# Nanobody mutations at a site on Trypanosoma acyl-CoA binding protein

A lone tryptophan lies among hydrophobic side chains, lysines and arginines in the largely helical site examined here. The target is a putative acyl-CoA binding protein from Trypanosoma, and the binder is a nanobody. All structures and changes in binding are computed, and none is measured.

Target sequence: MVEETLDEKFQRLSKTLGVKATRPRMSIQTKLDLYGLWHQATGGPVKTPKPSRVNVVASTKWNARKKYEKLSKDEAKRKFVELAEKVVPPSNL

Starting nanobody: EVQLVESGGGLVKPGGSLRLSCAASGFTFSDDYNFWFRQAPGKEREFVSAIDDEGSTEYADSVKGRFTISRDNAKNSLYLQMNSLRAEDTAVYYCVTLEVGPSSLDFYWGQGTLVTVSS

Here is the predicted structure of the unmutated complex.
Amino acid sequence: MVEETLDEKFQRLSKTLGVKATRPRMSIQTKLDLYGLWHQATGGPVKTPKPSRVNVVASTKWNARKKYEKLSKDEAKRKFVELAEKVVPPSNL
Amino acid sequence: EVQLVESGGGLVKPGGSLRLSCAASGFTFSDDYNFWFRQAPGKEREFVSAIDDEGSTEYADSVKGRFTISRDNAKNSLYLQMNSLRAEDTAVYYCVTLEVGPSSLDFYWGQGTLVTVSS
């Protein structure tokens, strides 16, 4: 039996959640939290200035990332895995 | 897959009212952020209104107090009630939903419905 590392869990859960057809039902806030944590874990703090509020696409992406800017990449990865495990069902047959 | 179909657009006089509808297939409105955007001739698309999964709403300053976004979860339909219409509200109105994956944010757009406010 091979124990998954944090990185292995992160990659597996990211892949599972990336497949729209099998993505579990969850609140939009949970989806945005996963998005922000993923980008914090992979790319670090958002580096661009706050976009105009009328640019909803840019604002939504920016705000989701900004929320987690103070976490280290490892802290963001851990929180991503914790949150993803609450919504992804266990492996099935 | 995801399909959004708007209806309810038309010609209306200033001060009049219209109710726009959006029917969805391939997703559930109550799980996502849902929007109305509009595009006037010669202008960029602009935000009109949003409703989140908990029913919380937002409005552009130009439409506050005149427009109301709502959702009927049983019918999986999104609505925009437009009152006190003005000539500057003339635009193609788009139903929009946000789909969020862990690495991406995708906005899905309907075909649009034309609203003309004219004497």

Numbering is sequential along each chain, without an antibody scheme. The binder's third binding loop, CDR3, reaches that tryptophan, target W38, while CDR1 and CDR2 meet target R25, I28 and K31. Each variant is made from and compared with the reference, the best design so far. Mutations always refer to the binder.

Variant 1. E99D/V100Q/P102F alters CDR3, where E99 forms salt bridges with target K20 and R23, V100 contacts target K31, L32 and Y35, and P102 meets target L17, G18 and F80. Following these mutations, the binder is expected to bind less tightly. No reliable complex emerges, so the loss cannot be traced to one position.

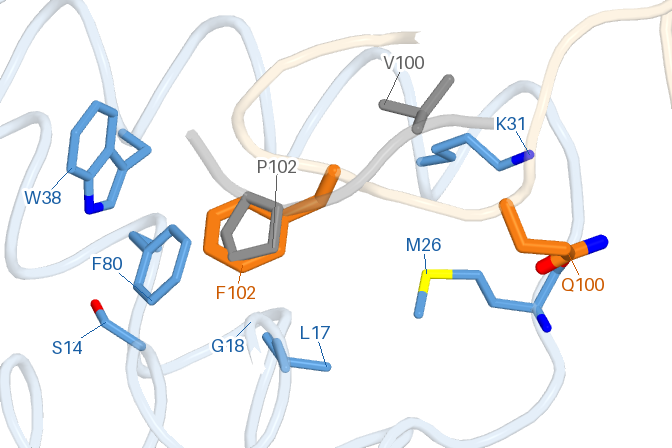
P102F and V100Q near target L17, K31, W38 and F80, with old side chains gray, new ones orange and target residues blue. Dashes in these pictures mark polar contacts in a single prediction; only those that persist from model to model count as bonds in the text.

Variant 2. S30E/S104R/F107L replaces two serines that graze target R25 and Y35, respectively, and a CDR3 phenylalanine resting on target V56 and V57. Predicted binding moves in neither direction, and the reference stands. E30 and R104 remain peripheral, while L107 retains target V57, suggesting that a smaller hydrophobic side chain can serve here.

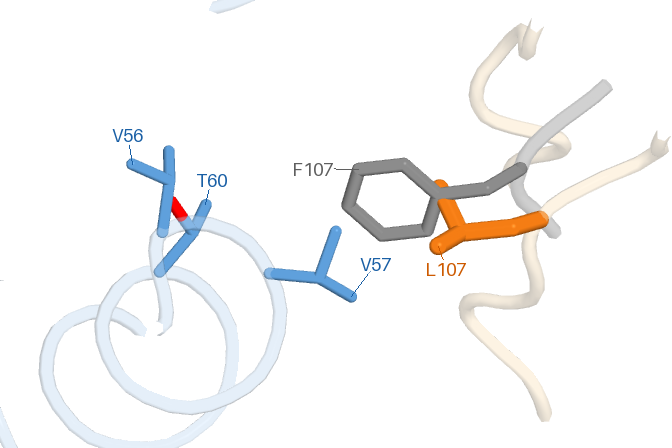
F107L beside target V56, V57 and T60.

Variant 3. F35N exchanges a CDR1 ring lying against target V56 for a small polar amide. In the computational screen, it is predicted to weaken binding. The binder's placement becomes uncertain; the ring may cover the valine or support the neighboring loops.

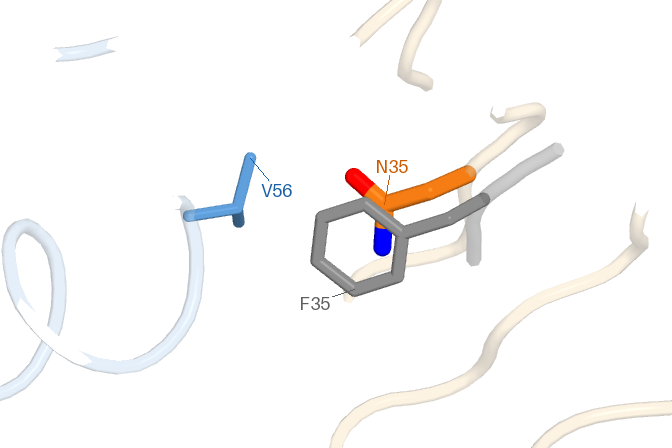
F35N beside target V56.

Variant 4. G101T adds a side chain to a CDR3 glycine that only brushes target R23 and Y35. When introduced, it greatly improves predicted binding, and this variant becomes the reference. T101 sits against target G18, P102 trades target G18 for W38, and F107 gains target T60, although F35 and E99 lose their packing against target V56 and K20, respectively. Threonine probably fills a small gap and restrains the loop.

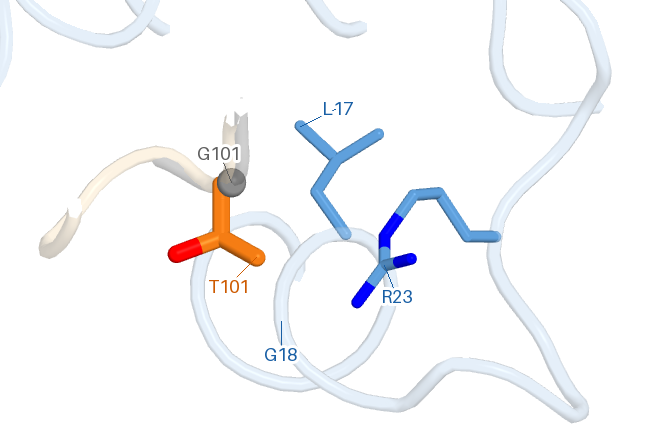
G101T near target L17, G18 and R23.

Variant 5. D53T replaces a CDR2 aspartate hydrogen-bonded to the backbone of target I28. Judged against the reference, it confers diminished predicted binding. T53 only skims target M26 and S27, suggesting that its hydroxyl substitutes poorly for the carboxylate beside this stretch of backbone.

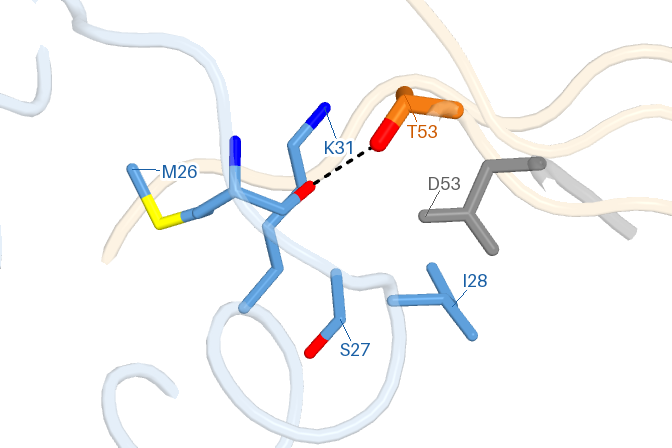
D53T near target M26, S27, I28 and K31.

Variant 6. D53P/S103R/F107N changes the same aspartate and two CDR3 residues. S103 contacts target W38 and makes a backbone hydrogen bond with target H39, while F107 covers target V56, V57 and T60. With these mutations, the binder is expected to bind far less tightly. No dependable structure results. Crowding by arginine is plausible, but so is lost contact at either other position.

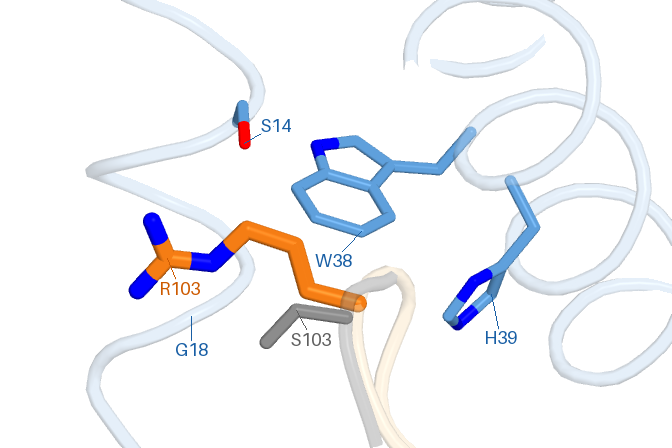
S103R near target S14, G18, W38 and H39.

Variant 7. Y33M/S56N/L98R spans all three loops: Y33 rests on target I28, S56 has no stable contact, and L98 lightly touches target I28 and T60. Predicted binding moves upward, and all three mutations join G101T in the reference. M33 keeps target I28, N56 remains unengaged, and R98 adds a slight contact with target L32. Binder S30 also gains a backbone hydrogen bond with target R25. The loops may settle more favorably, but no single mutation can be credited.

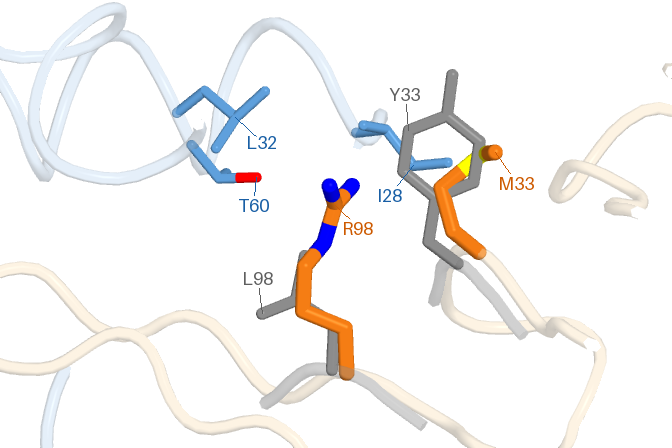
Y33M and L98R near target I28, L32 and T60.

Variant 8. S30R replaces the CDR1 serine now hydrogen-bonded to target R25. The screen predicts essentially unchanged binding, so the serine stays. R30 lies against target R25, and binder D53 regains a hydrogen bond to the backbone of target I28. These contacts may offset the serine's lost bonds and the repulsion between two arginines.

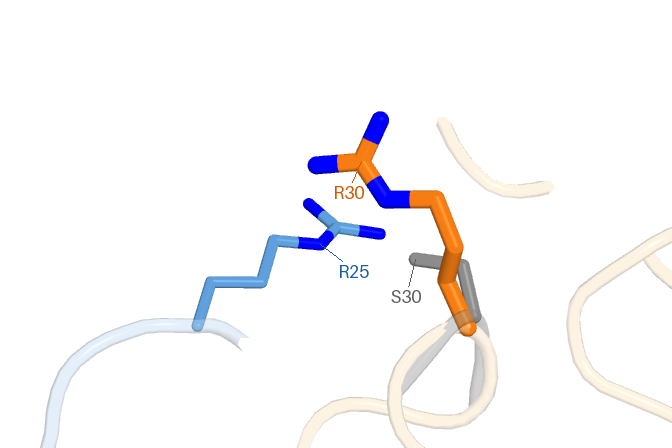
S30R beside target R25.

Variant 9. E99A truncates the CDR3 glutamate that forms a salt bridge with target R23. Introduced into the reference, it impairs modelled binding. A99 makes no lasting contact, so loss of the charge pair is the likely cause.

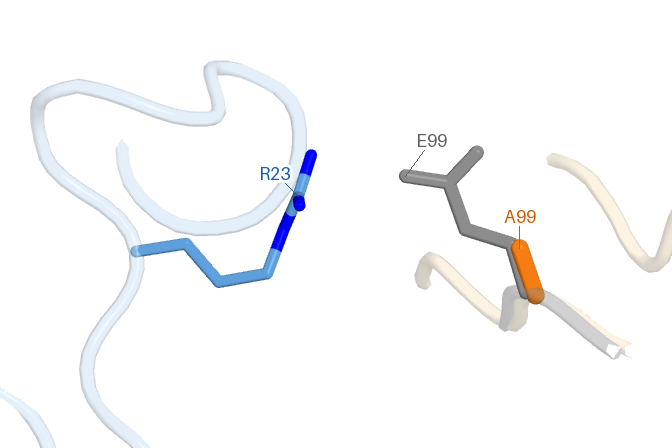
E99A beside target R23.

Variant 10. F27N/D31G/P102A shrinks three side chains. F27 grazes target K20, D31 pairs with target R25 and makes a backbone hydrogen bond with target K31, and P102 nestles against target L17, W38 and F80. Relative to the reference, predicted binding is greatly diminished. The new contacts cannot be assigned, though losing a salt bridge and the proline's packing could both contribute.

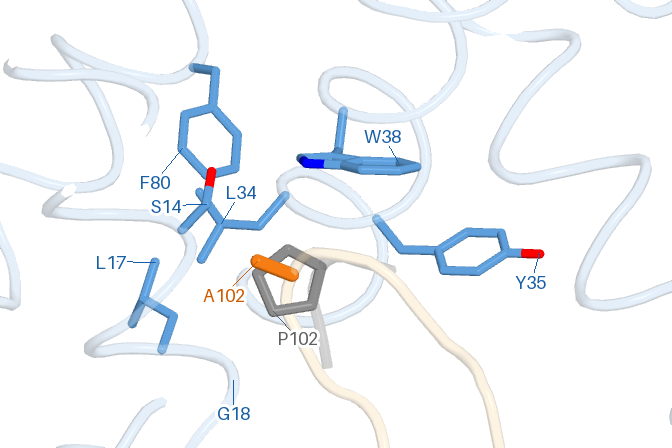
P102A near target L17, Y35, W38 and F80.

Variant 11. D32N/D53E/S103G neutralizes the salt-bridge partner of target K31, lengthens the aspartate against target I28, and removes the serine side chain beside target W38 and H39. Following these changes, the binder is expected to hold the target much less tightly. Its position is unresolved; lost charge pairing and a more flexible CDR3 are possible reasons.

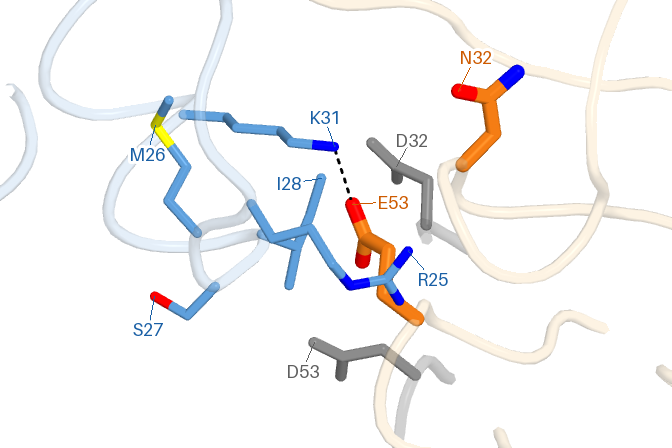
D53E and D32N near target R25, I28 and K31.

Variant 12. M33W/V100W/P102F places large rings where M33 contacts target I28, V100 contacts target K31 and L32, and P102 contacts target L17, W38 and F80. Predicted binding moves sharply downward. W100 reaches target L17, R23, M26, K31 and L34, and F102 gains target S14 and G18 while losing target F80. However, position 33 disengages, L105 leaves target T60, and F107 leaves target V56. The added bulk appears to create local contacts at the expense of the overall fit.

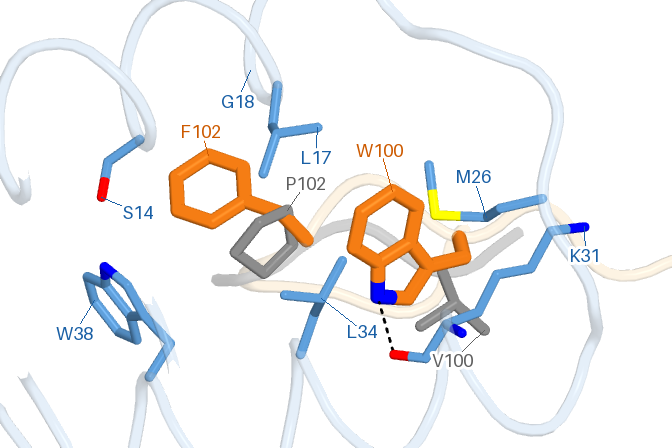
P102F and V100W near target L17, M26, K31 and W38.

Variant 13. G26D/L105Q/F107K changes a CDR1 glycine whose backbone hydrogen-bonds to target K20, together with two hydrophobic CDR3 residues. L105 lies against target Y35, T60 and K61, and F107 against target V56 and V57. The combination is predicted to weaken binding. The binder shifts, leaving D26 and Q105 with only glancing contacts and K107 with none that persists. Polar side chains probably suit this patch poorly, although G26D may share responsibility.

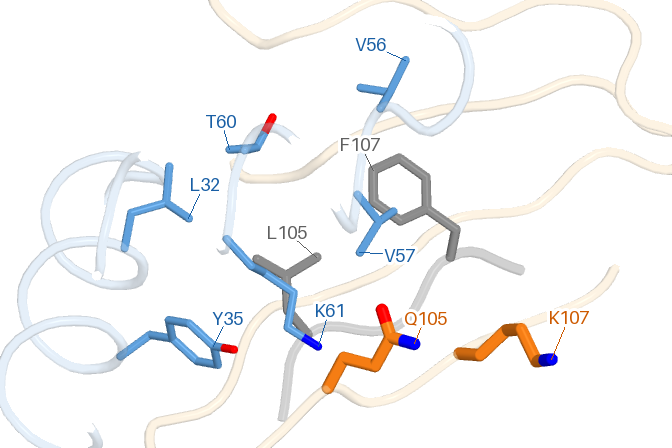
L105Q and F107K near target Y35, V56, V57 and K61.

Variant 14. F29L/T101F/S104T alters F29, which has no stable target contact, T101, which sits against target G18, and S104, which skims target Y35 and H39. Introduced together, these mutations severely impair predicted binding. No trustworthy arrangement is found. Phenylalanine may be too large for the space threonine occupies, but its effect is not isolated.

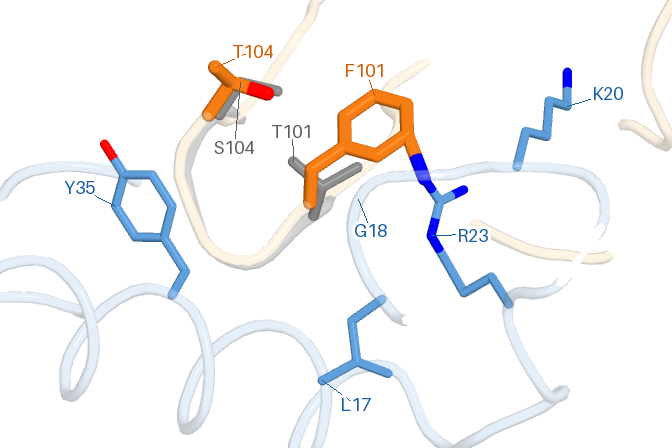
T101F and S104T near target G18, R23 and Y35.

Variant 15. F107M swaps the ring on target V56 and V57 for a flexible hydrophobic chain. Judged against the reference, it confers no appreciable change in predicted binding and is not retained. Like leucine in variant 2, M107 keeps target V57, suggesting that this position does not need an aromatic ring.

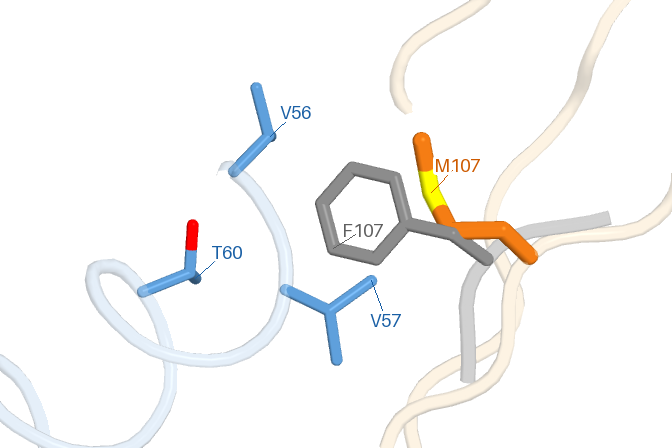
F107M beside target V56, V57 and T60.

Variant 16. V100M/T101Y/L105D enlarges the valine on target K31 and L32 and the threonine on target G18, and puts a charge in place of the leucine on target Y35, T60 and K61. The resulting binder is expected to bind far less tightly. It cannot be placed reliably. Crowding and the cost of burying a carboxylate are both plausible causes.

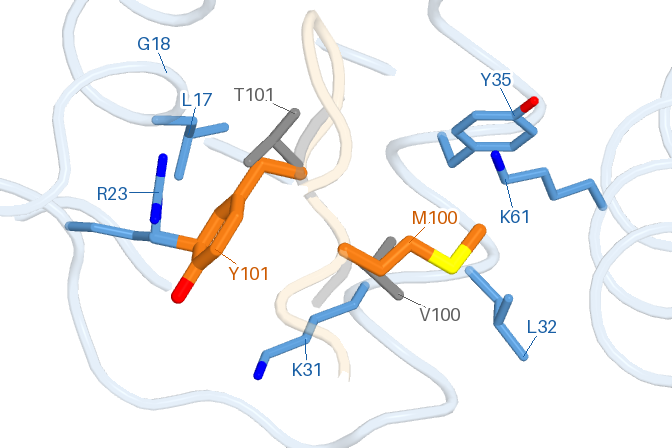
T101Y and V100M near target G18, K31, L32 and Y35.

Variant 17. R98M replaces the CDR3 arginine that lightly touches target I28, L32 and T60. Predicted binding moves downward. M98 packs more closely against target I28 and T60, but S30 loses its backbone hydrogen bond with target R25 and F107 loses target V56. Arginine may help indirectly by positioning the loops, since its own contacts do not explain the preference.

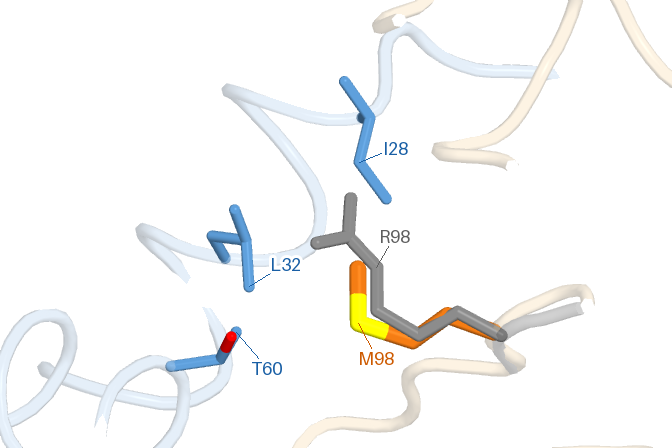
R98M near target I28, L32 and T60.

Variant 18. P102W changes only the proline seated against target L17, W38 and F80. When introduced, it greatly impairs predicted binding. W102 keeps those partners and adds target S14 and G18, but binder E99 loses its salt bridge with target R23. Replacing a compact, rigid residue with a bulky one probably distorts CDR3.

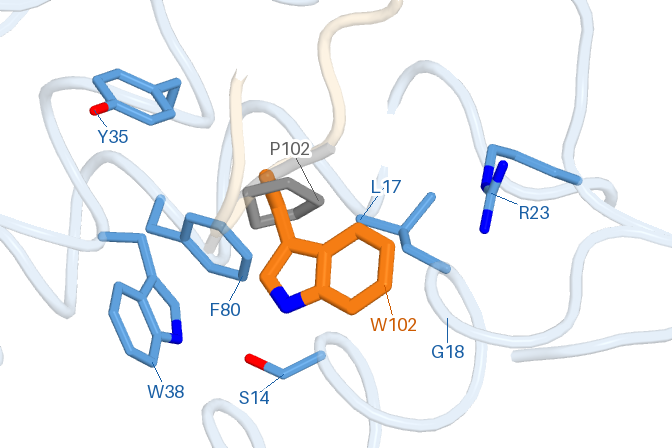
P102W near target L17, R23, W38 and F80.

The best design overall is variant 7, which carries Y33M/S56N/L98R/G101T. It is predicted to bind far better than the starting nanobody, and its interface is modelled with confidence.

Final nanobody: EVQLVESGGGLVKPGGSLRLSCAASGFTFSDDMNFWFRQAPGKEREFVSAIDDEGNTEYADSVKGRFTISRDNAKNSLYLQMNSLRAEDTAVYYCVTREVTPSSLDFYWGQGTLVTVSS

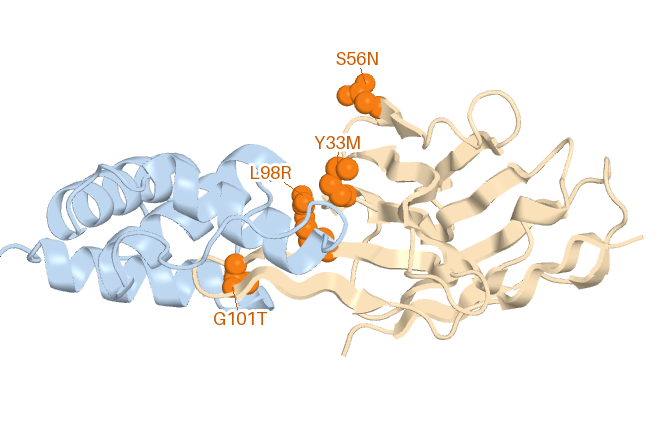
The final complex, with the target pale blue, the binder pale orange and side chains that differ from the start as orange spheres.

The predictions favor a compact CDR3 fitted closely to the target helices. A small side chain at binder position 101 gives the clearest gain, with threonine against target G18. Beside it, the favored design keeps V100 on target K31 and L32, P102 on target L17, W38 and F80, and S103 by target W38 and H39. Hydrophobic residues at binder positions 105 and 107 cover target Y35 and the surface from target V56 to K61, and position 107 tolerates methionine and apparently leucine.

Around this core, the predictions favor acidic binder residues facing the target's basic ones: E99 with R23 and, on the less direct evidence of combined mutations, D31 with R25 and D32 with K31. They also prefer aspartate to threonine at binder position 53 and arginine to methionine at 98. They argue against large aromatic residues at binder positions 100 to 102, asparagine at 35, and polar or charged residues at 105 and 107, although among these only P102W and F35N are tested alone. At this site, added contacts alone do not ensure better predicted binding, particularly when they displace existing ones.